The binder covers a surface made largely of loops, with short stretches of helix around them, on a CMP/dCMP-type deaminase domain-containing protein. All structures here are models, and each outcome reflects a computed judgement of the interface rather than a measured affinity.

Target sequence: MPRLTRDQWAMQMAQLTGQRSTCLRREVGCVLLNERGHVLSTGYNGVTAGMPHCNEMVGVERKDWDFVTNPPPEFPHACPGARAPSGTNLDGCHALHAEQNALLQCKDPWSIHAAYVTASPCMTCTKLLLNTSCQRIVFLEPYPHSAAQNLWESAGRLWEHFIDR

Starting binder, a three-helix minibinder: GKSLAEQFIEIAKKRLELLKEGIDDDNEESKYLVFEENLVYERMMYRGSDIDEKSMAEMMELSKEVVKAYKELKAQ

Predicted complex (target, then binder):
Amino acid sequence: MPRLTRDQWAMQMAQLTGQRSTCLRREVGCVLLNERGHVLSTGYNGVTAGMPHCNEMVGVERKDWDFVTNPPPEFPHACPGARAPSGTNLDGCHALHAEQNALLQCKDPWSIHAAYVTASPCMTCTKLLLNTSCQRIVFLEPYPHSAAQNLWESAGRLWEHFIDR
Amino acid sequence: GKSLAEQFIEIAKKRLELLKEGIDDDNEESKYLVFEENLVYERMMYRGSDIDEKSMAEMMELSKEVVKAYKELKAQ
Repeated sequence: MPRLTRDQWAMQMAQLTGQRSTCLRREVGCVLLNERGHVLSTGYNGVTAGMPHCNEMVGVERKDWDFVTNPPPEFPHACPGARAPSGTNLDGCHALHAEQNALLQCKDPWSIHAAYVTASPCMTCTKLLLNTSCQRIVFLEPYPHSAAQNLWESAGRLWEHFIDR
Repeated sequence: GKSLAEQFIEIAKKRLELLKEGIDDDNEESKYLVFEENLVYERMMYRGSDIDEKSMAEMMELSKEVVKAYKELKAQ
């Protein structure tokens, strides 16, 4: 079995981390490495610590949910964004992004060298990473986000689509 | 209504036009378009249904054009 490259290894770790996600819509994982390739932290998208997870089940199926007044019985803690029609109610999602949770767990953001994310980061996550020592964003799913890429690359940093070979 | 992919493409085309006219992302109209693009992106990423292959390819190609136009503007 061939030895994994650092990028292959770190991205597999990000994918595994994402499997812990409690988001009903999409699972995202993030791994932060220092320049020597040591793992500084990991994160997955999910609600803030101490709050019920969106995927926690409690019982009875319901079809006309309202997270505030009439939550679904299978997922009584599911955020409004998880229940809304596609493309609506974005502000109803209470979950933090994988990158945000990874950064909150990182005890030394000034030693970050590379962020491995299973999906391209949003503008907010890009800005947060820009305010650390992070020099590389490596993403698996290549959803285009030219504004985030422009901002990142204007600081002379690397925006890299991971291709597993 | 417009699909998320169509919304993204429309916003990206407007941004490309401004960049080719020499108007960078610090312009107020450009800031608004960047904000809208990020909202549509997050919807596609976290809430969207499957985006068909043709739409994804168009979005990716257009995004490359926007990045190129931005870099050309900044190099002037």

At the start, the binder's second helix runs from the target's A147 and H145, past S120 to M123, to the loops bearing R25, R26, G87 and L90. Its third helix lies along the target's Y143, P144, S146, Q149, N150 and E153. Each variant is compared with the parent, meaning the best design so far.

What happens when M56R and M60S are made together in the binder's third helix?

Result: The variant comes out behind in the prediction. R56 still rests on the target's Y143, as methionine does, and adds a hydrogen bond to it. The short S60, however, hardly reaches the target's P144, which M60 lies against. Losing nonpolar cover over that proline may outweigh the new bond, although the two changes cannot be judged separately. The starting design remains the parent.

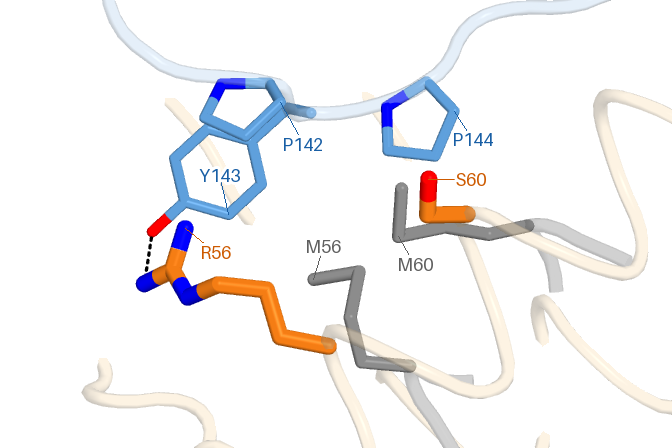
M56R and M60S near the target's P142, Y143 and P144, with old side chains in gray, new ones in orange and target residues in blue. Each close-up shows one of several predicted models, with close polar atoms joined by dashes; only those that persist from model to model count as bonds in the text.

How does I51L, in the loop after the binder's second helix, affect the interaction?

Result: Computed binding stays about the same. I51 only grazes the target's Y143, and L51 has no consistent contact, while the binder's M44 picks up the target's P144. Exchanging similar hydrophobic side chains at the fringe seems to matter little, and the change is not kept.

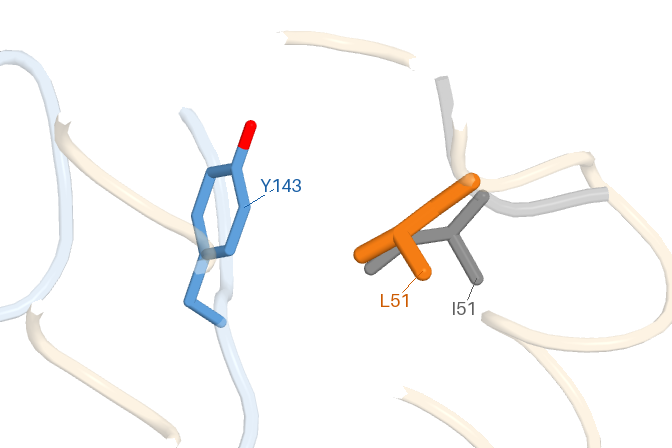
I51L beside the target's Y143.

What does E42L do in the binder's second helix?

Result: It is predicted to diminish binding sharply. The parent's E42 lies against the target's L90 and C122, but with leucine the binder cannot be placed reliably. Those nonpolar neighbours might seem to suit leucine, so the contacts alone do not explain the loss. The change is dropped.

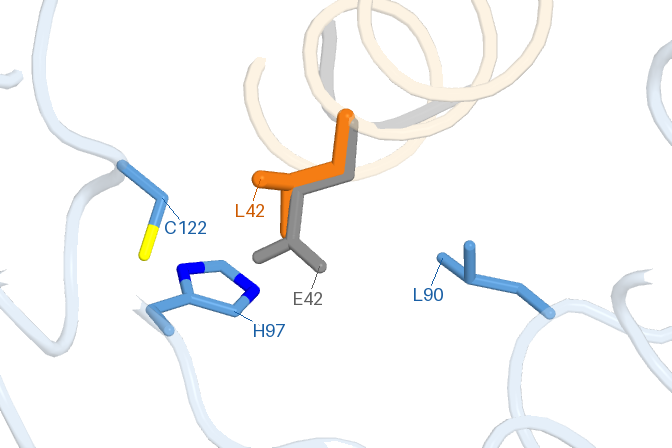
E42L, with the variant laid onto the parent's pose, near the target's L90, H97 and C122.

And what of a positive charge at the same position, E42R?

Result: The modelled interaction gets weaker. The binder adopts a different pose, in which R42 has no lasting contact to replace those of glutamate with the target's L90 and C122. Since both a neutral and a positive replacement lose ground, glutamate's charge or shape may help seat the helix. E42 stays.

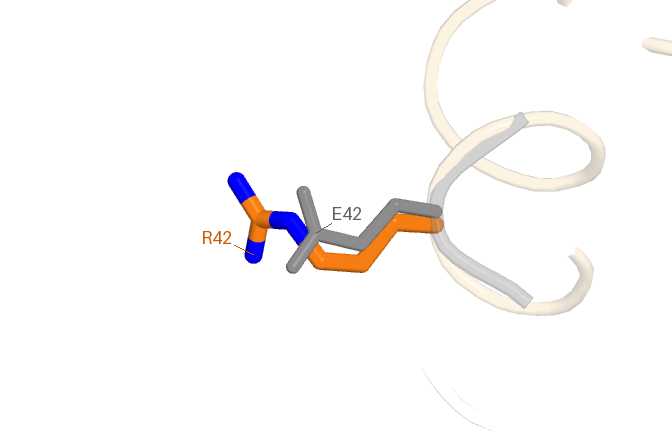
E42R, with the old binder laid onto the new pose and no target residue near enough to draw.

How does the binder fare with N38Y in its second helix and V67S in its third?

Result: This pair is expected to reduce affinity greatly, and no dependable pose emerges. In the parent, N38 fits against the target's M123 and H145, hydrogen bonding to the backbone of the former and to the latter. V67 sits against the target's S146 and Q149. Tyrosine may be too large for asparagine's polar niche, and serine offers less nonpolar surface than valine. Either could be responsible, and neither is kept.

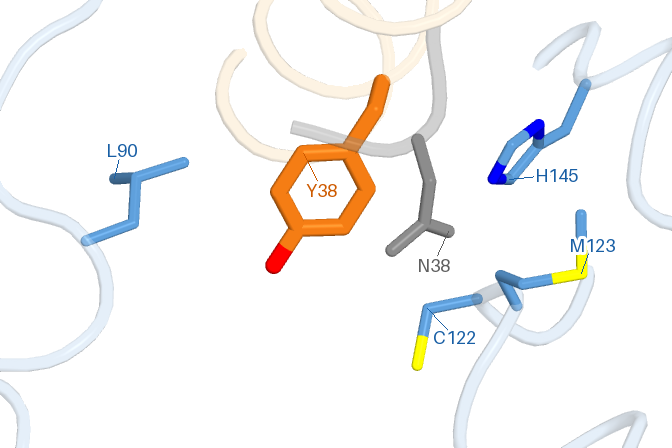
N38Y among the target's L90, C122, M123 and H145.

What follows from combining M45W in the second helix with Y70S in the third?

Result: Computed binding goes down steeply. The parent's M45 touches the target's A119 and makes a hydrogen bond from its own backbone to the target's R26, while Y70 covers the target's N150. The variant has no trustworthy pose in which to inspect these sites. A bulky indole could crowd the first and a small serine could leave the second bare, but their effects are not separated. The parent is unchanged.

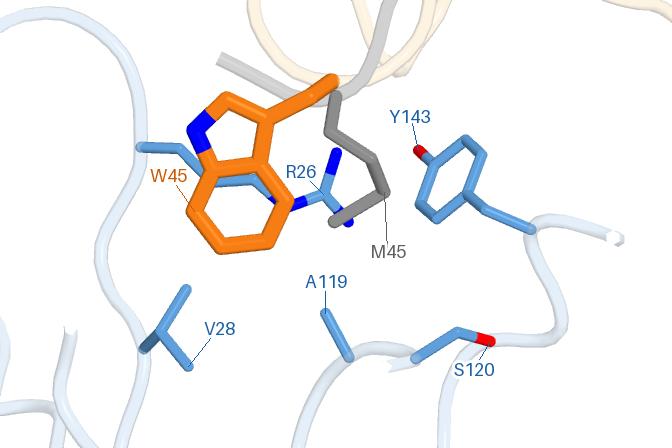
M45W near the target's R26, V28, A119, S120 and Y143.

What if the binder takes D25E, in the loop after its first helix, together with M45I?

Result: The variant comes out ahead in the prediction. I45 preserves the backbone bond to the target's R26 and the contact with A119, and also touches Y143. Elsewhere, the binder's Y41 gains a hydrogen bond to the target's S120, and the binder's S63 meets the target's P144. The binder's D25 only brushes the target's N150, and E25 makes no regular contact. A compact, branched hydrophobe at 45 is thus a plausible source of the gain, though it is not tested alone. Both changes enter the new parent.

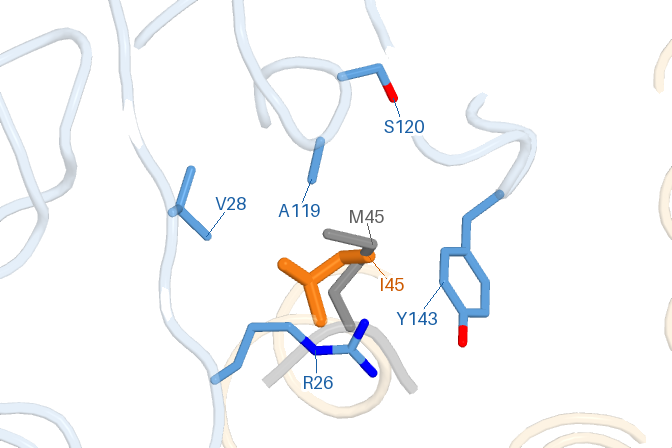
M45I near the target's R26, V28, A119, S120 and Y143.

Does D50L, in the loop between the second and third helices, alter the picture?

Result: Predicted binding falls by a large margin. Neither aspartate nor leucine holds a stable contact with the target here, so direct contacts give no explanation. Aspartate often supports turns and may help shape this loop, or its charge may suit the target's arginines at a distance. D50 is retained.

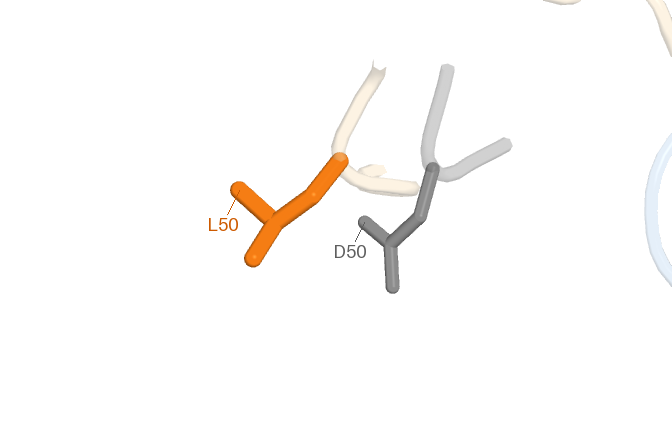
D50L, with no target residue close enough to be drawn.

What is the effect of R47G at the end of the second helix?

Result: The change is predicted to boost binding. In the current parent, R47 hydrogen bonds to the backbone of the target's N89 and leans on L90. G47 instead uses its backbone to hydrogen bond with the target's R25 and S86, and with the backbone of G87. The binder's S49 also gains a backbone bond to the target's R26, and the binder's M60 reaches the target's P142. Glycine's small size and flexibility probably let the main chain settle against these loops, and removing a positive charge near the target's arginines may help too. This variant becomes the parent.

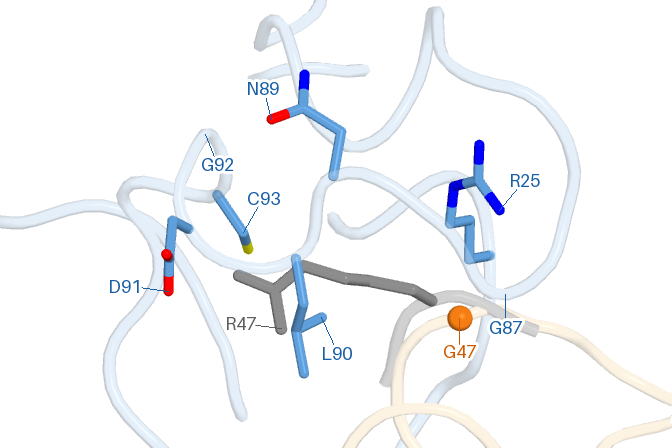
R47G near the target's R25, G87, N89 and L90.

How do V34E in the second helix and S63D in the third compare with this parent?

Result: The modelled interaction weakens. E34 touches the target's A147 just as valine does. D63 keeps serine's contact with the target's P144 and adds hydrogen bonds to the H145 backbone and to S146. However, the binder's E37 loses a hydrogen bond to that same S146, Y41 shifts from the target's P144 to P121, and S49 loses its bond to the target's R26. The added acids may compete with E37 or be costly to bury, so new hydrogen bonds need not bring a net gain. Neither change is carried forward.

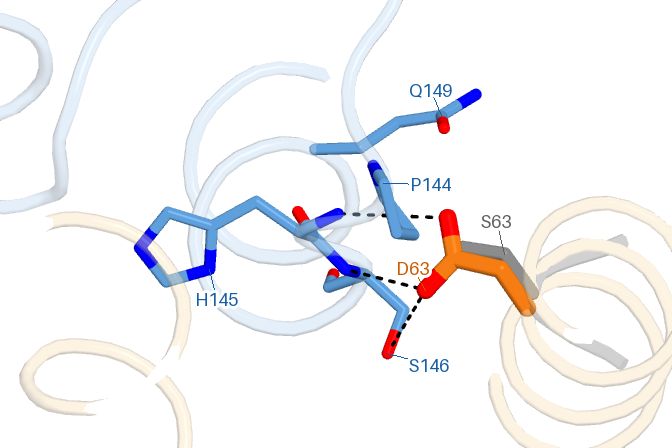
S63D beside the target's P144, H145, S146 and Q149.

What does M44N, in the second helix, contribute?

Result: It is expected to reduce affinity. Both side chains touch the target's Y143, but the shorter, polar asparagine is probably a poorer partner for an aromatic ring. The neighbours also rearrange: the binder's Y41 gives up a hydrogen bond to the target's S120 and its contact with P144, gaining P121 and the C122 backbone instead. M44 stays.

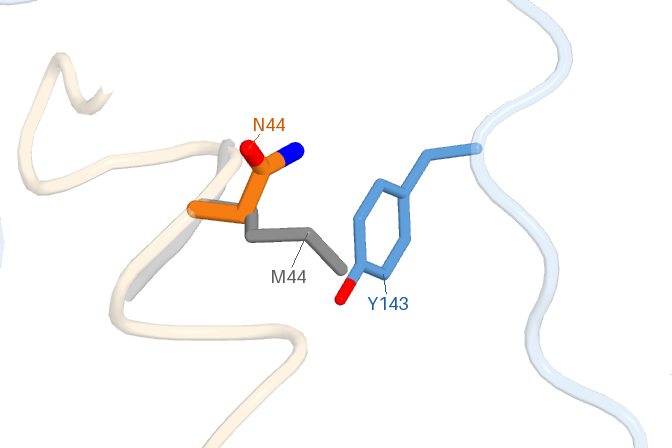
M44N against the target's Y143.

What happens with R15K in the first helix plus M60E in the third?

Result: Computed binding goes down. K15 keeps arginine's hydrogen bond to the target's S146 but loses the contact with A147. E60 touches only the target's P144, whereas M60 spans P142 and P144. The binder's E37 also loses a hydrogen bond to the target's H145. As with M60S, a polar residue at 60 may cover the prolines less well, but again a second change shares the outcome. The pair is set aside.

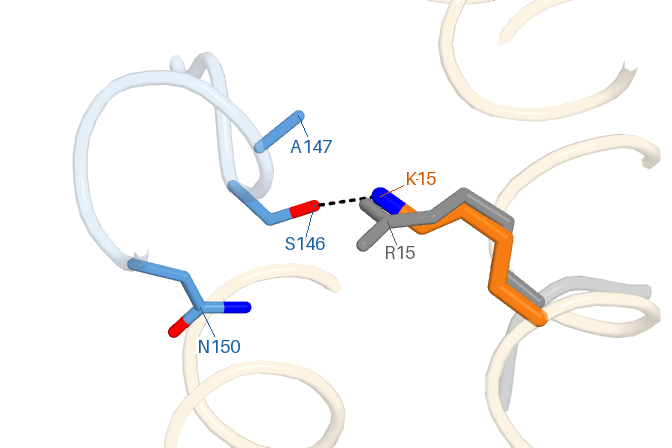
R15K near the target's S146, A147 and N150.

How does K71I, toward the end of the third helix, perform?

Result: This variant falls behind the parent in the prediction. K71 lies along the target's E153 and forms a salt bridge with it, while isoleucine scarcely reaches that residue. Loss of the charge pair is the likely cause, and lysine is kept.

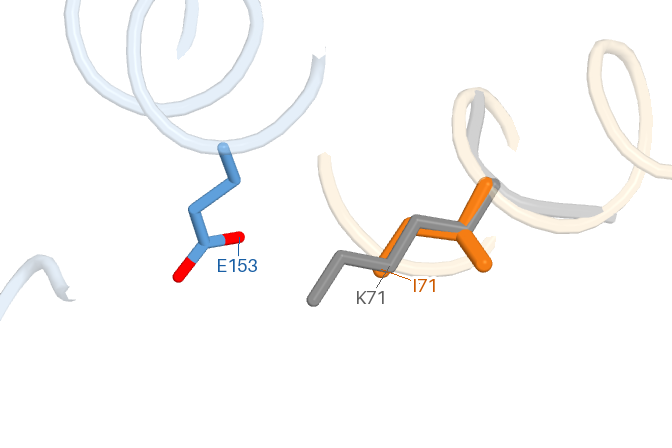
K71I opposite the target's E153.

What does Y41H do in the middle of the second helix?

Result: It is expected to enhance affinity. Like tyrosine, H41 hydrogen bonds to the target's S120, including its backbone, and rests against Y143 and H145. It trades packing on S120 and P144 for P121 and C122. The binder's E37 gains packing against the target's S146 but loses its bond to H145, and the binder's Y46 and I51 lose contact with the target's N45 and Y143, respectively. The smaller ring may fit this recess better while preserving the polar bonds. H41 joins the parent.

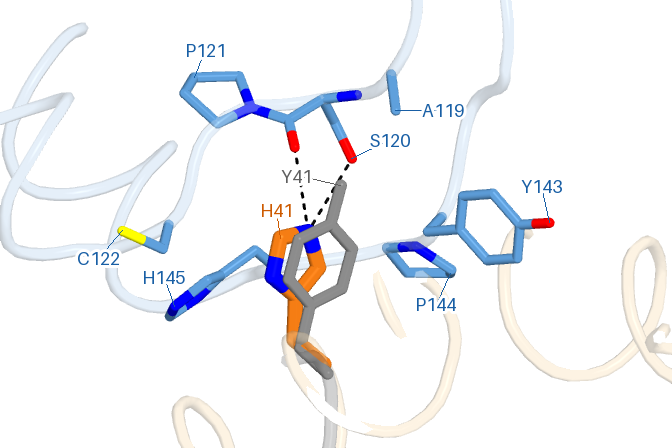
Y41H among the target's S120, P121, C122, Y143, P144 and H145.

What about G48D, in the loop just beyond the second helix?

Result: The modelled interaction is essentially unchanged. G48 only skims the target's R25 and S86. D48 settles against S86 and bonds to it through its own backbone, but the binder's S49 loses its backbone bond to the target's R26. The gain and loss may offset each other, and G48 is retained.

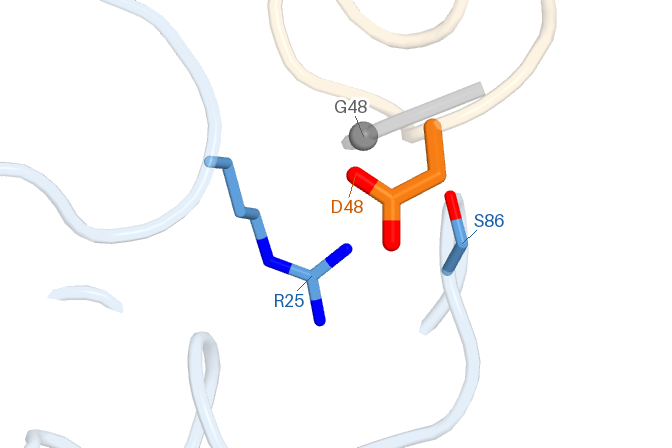
G48D near the target's R25 and S86.

How does the binder respond to E37Y in the second helix with V67H in the third?

Result: The pair is predicted to diminish binding severely, leaving no reliable pose. The parent's E37 lies against the target's H145 and S146, hydrogen bonding to S146 and to the backbones of S146 and A147. A carboxylate suits the free backbone NH groups at the start of a helix, a role tyrosine would probably fill poorly. Histidine may also crowd the site where V67 meets the target's S146 and Q149. The changes cannot be blamed individually, and both are dropped.

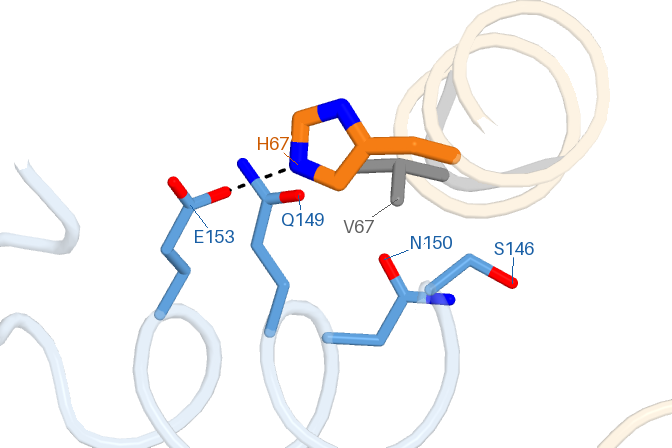
V67H near the target's S146, Q149, N150 and E153.

The best design overall carries D25E, Y41H, M45I and R47G. It comes out far ahead of the starting binder in the prediction, with a confidently modelled interface.

Final binder: GKSLAEQFIEIAKKRLELLKEGIDEDNEESKYLVFEENLVHERMIYGGSDIDEKSMAEMMELSKEVVKAYKELKAQ

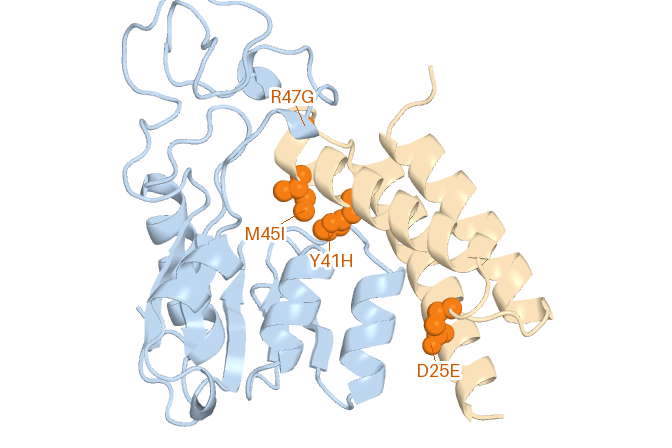
The final complex, with the target in pale blue, the binder in pale orange and side chains that differ from the start as orange spheres.

For this target, the predictions favor a second helix with a polar core. Histidine at binder position 41 bonds to the target's S120, N38 engages the target's M123 and H145, and E37 meets the backbone of the target's S146 and A147. Around it they favor nonpolar side chains: the binder's M44, I45 and M56 on the target's Y143, and F8, M59 and M60 over the target's prolines. At the edges, they favor glycine at 47, whose backbone meets the target's R25 and G87, and lysine at 71 opposite the target's E153.

The binder's E42 and D50 are worth preserving even though their contacts do not explain their importance. E42 has no steady contact in the final model, and D50 forms a salt bridge there with the target's R26. The predictions argue against leucine at either position, arginine at 42, asparagine at 44 and isoleucine at 71. More tentatively, because the evidence comes from paired changes, they discourage large aromatics at 37, 38 and 45, polar replacements at 60 and 67, and added acids at 34 and 63.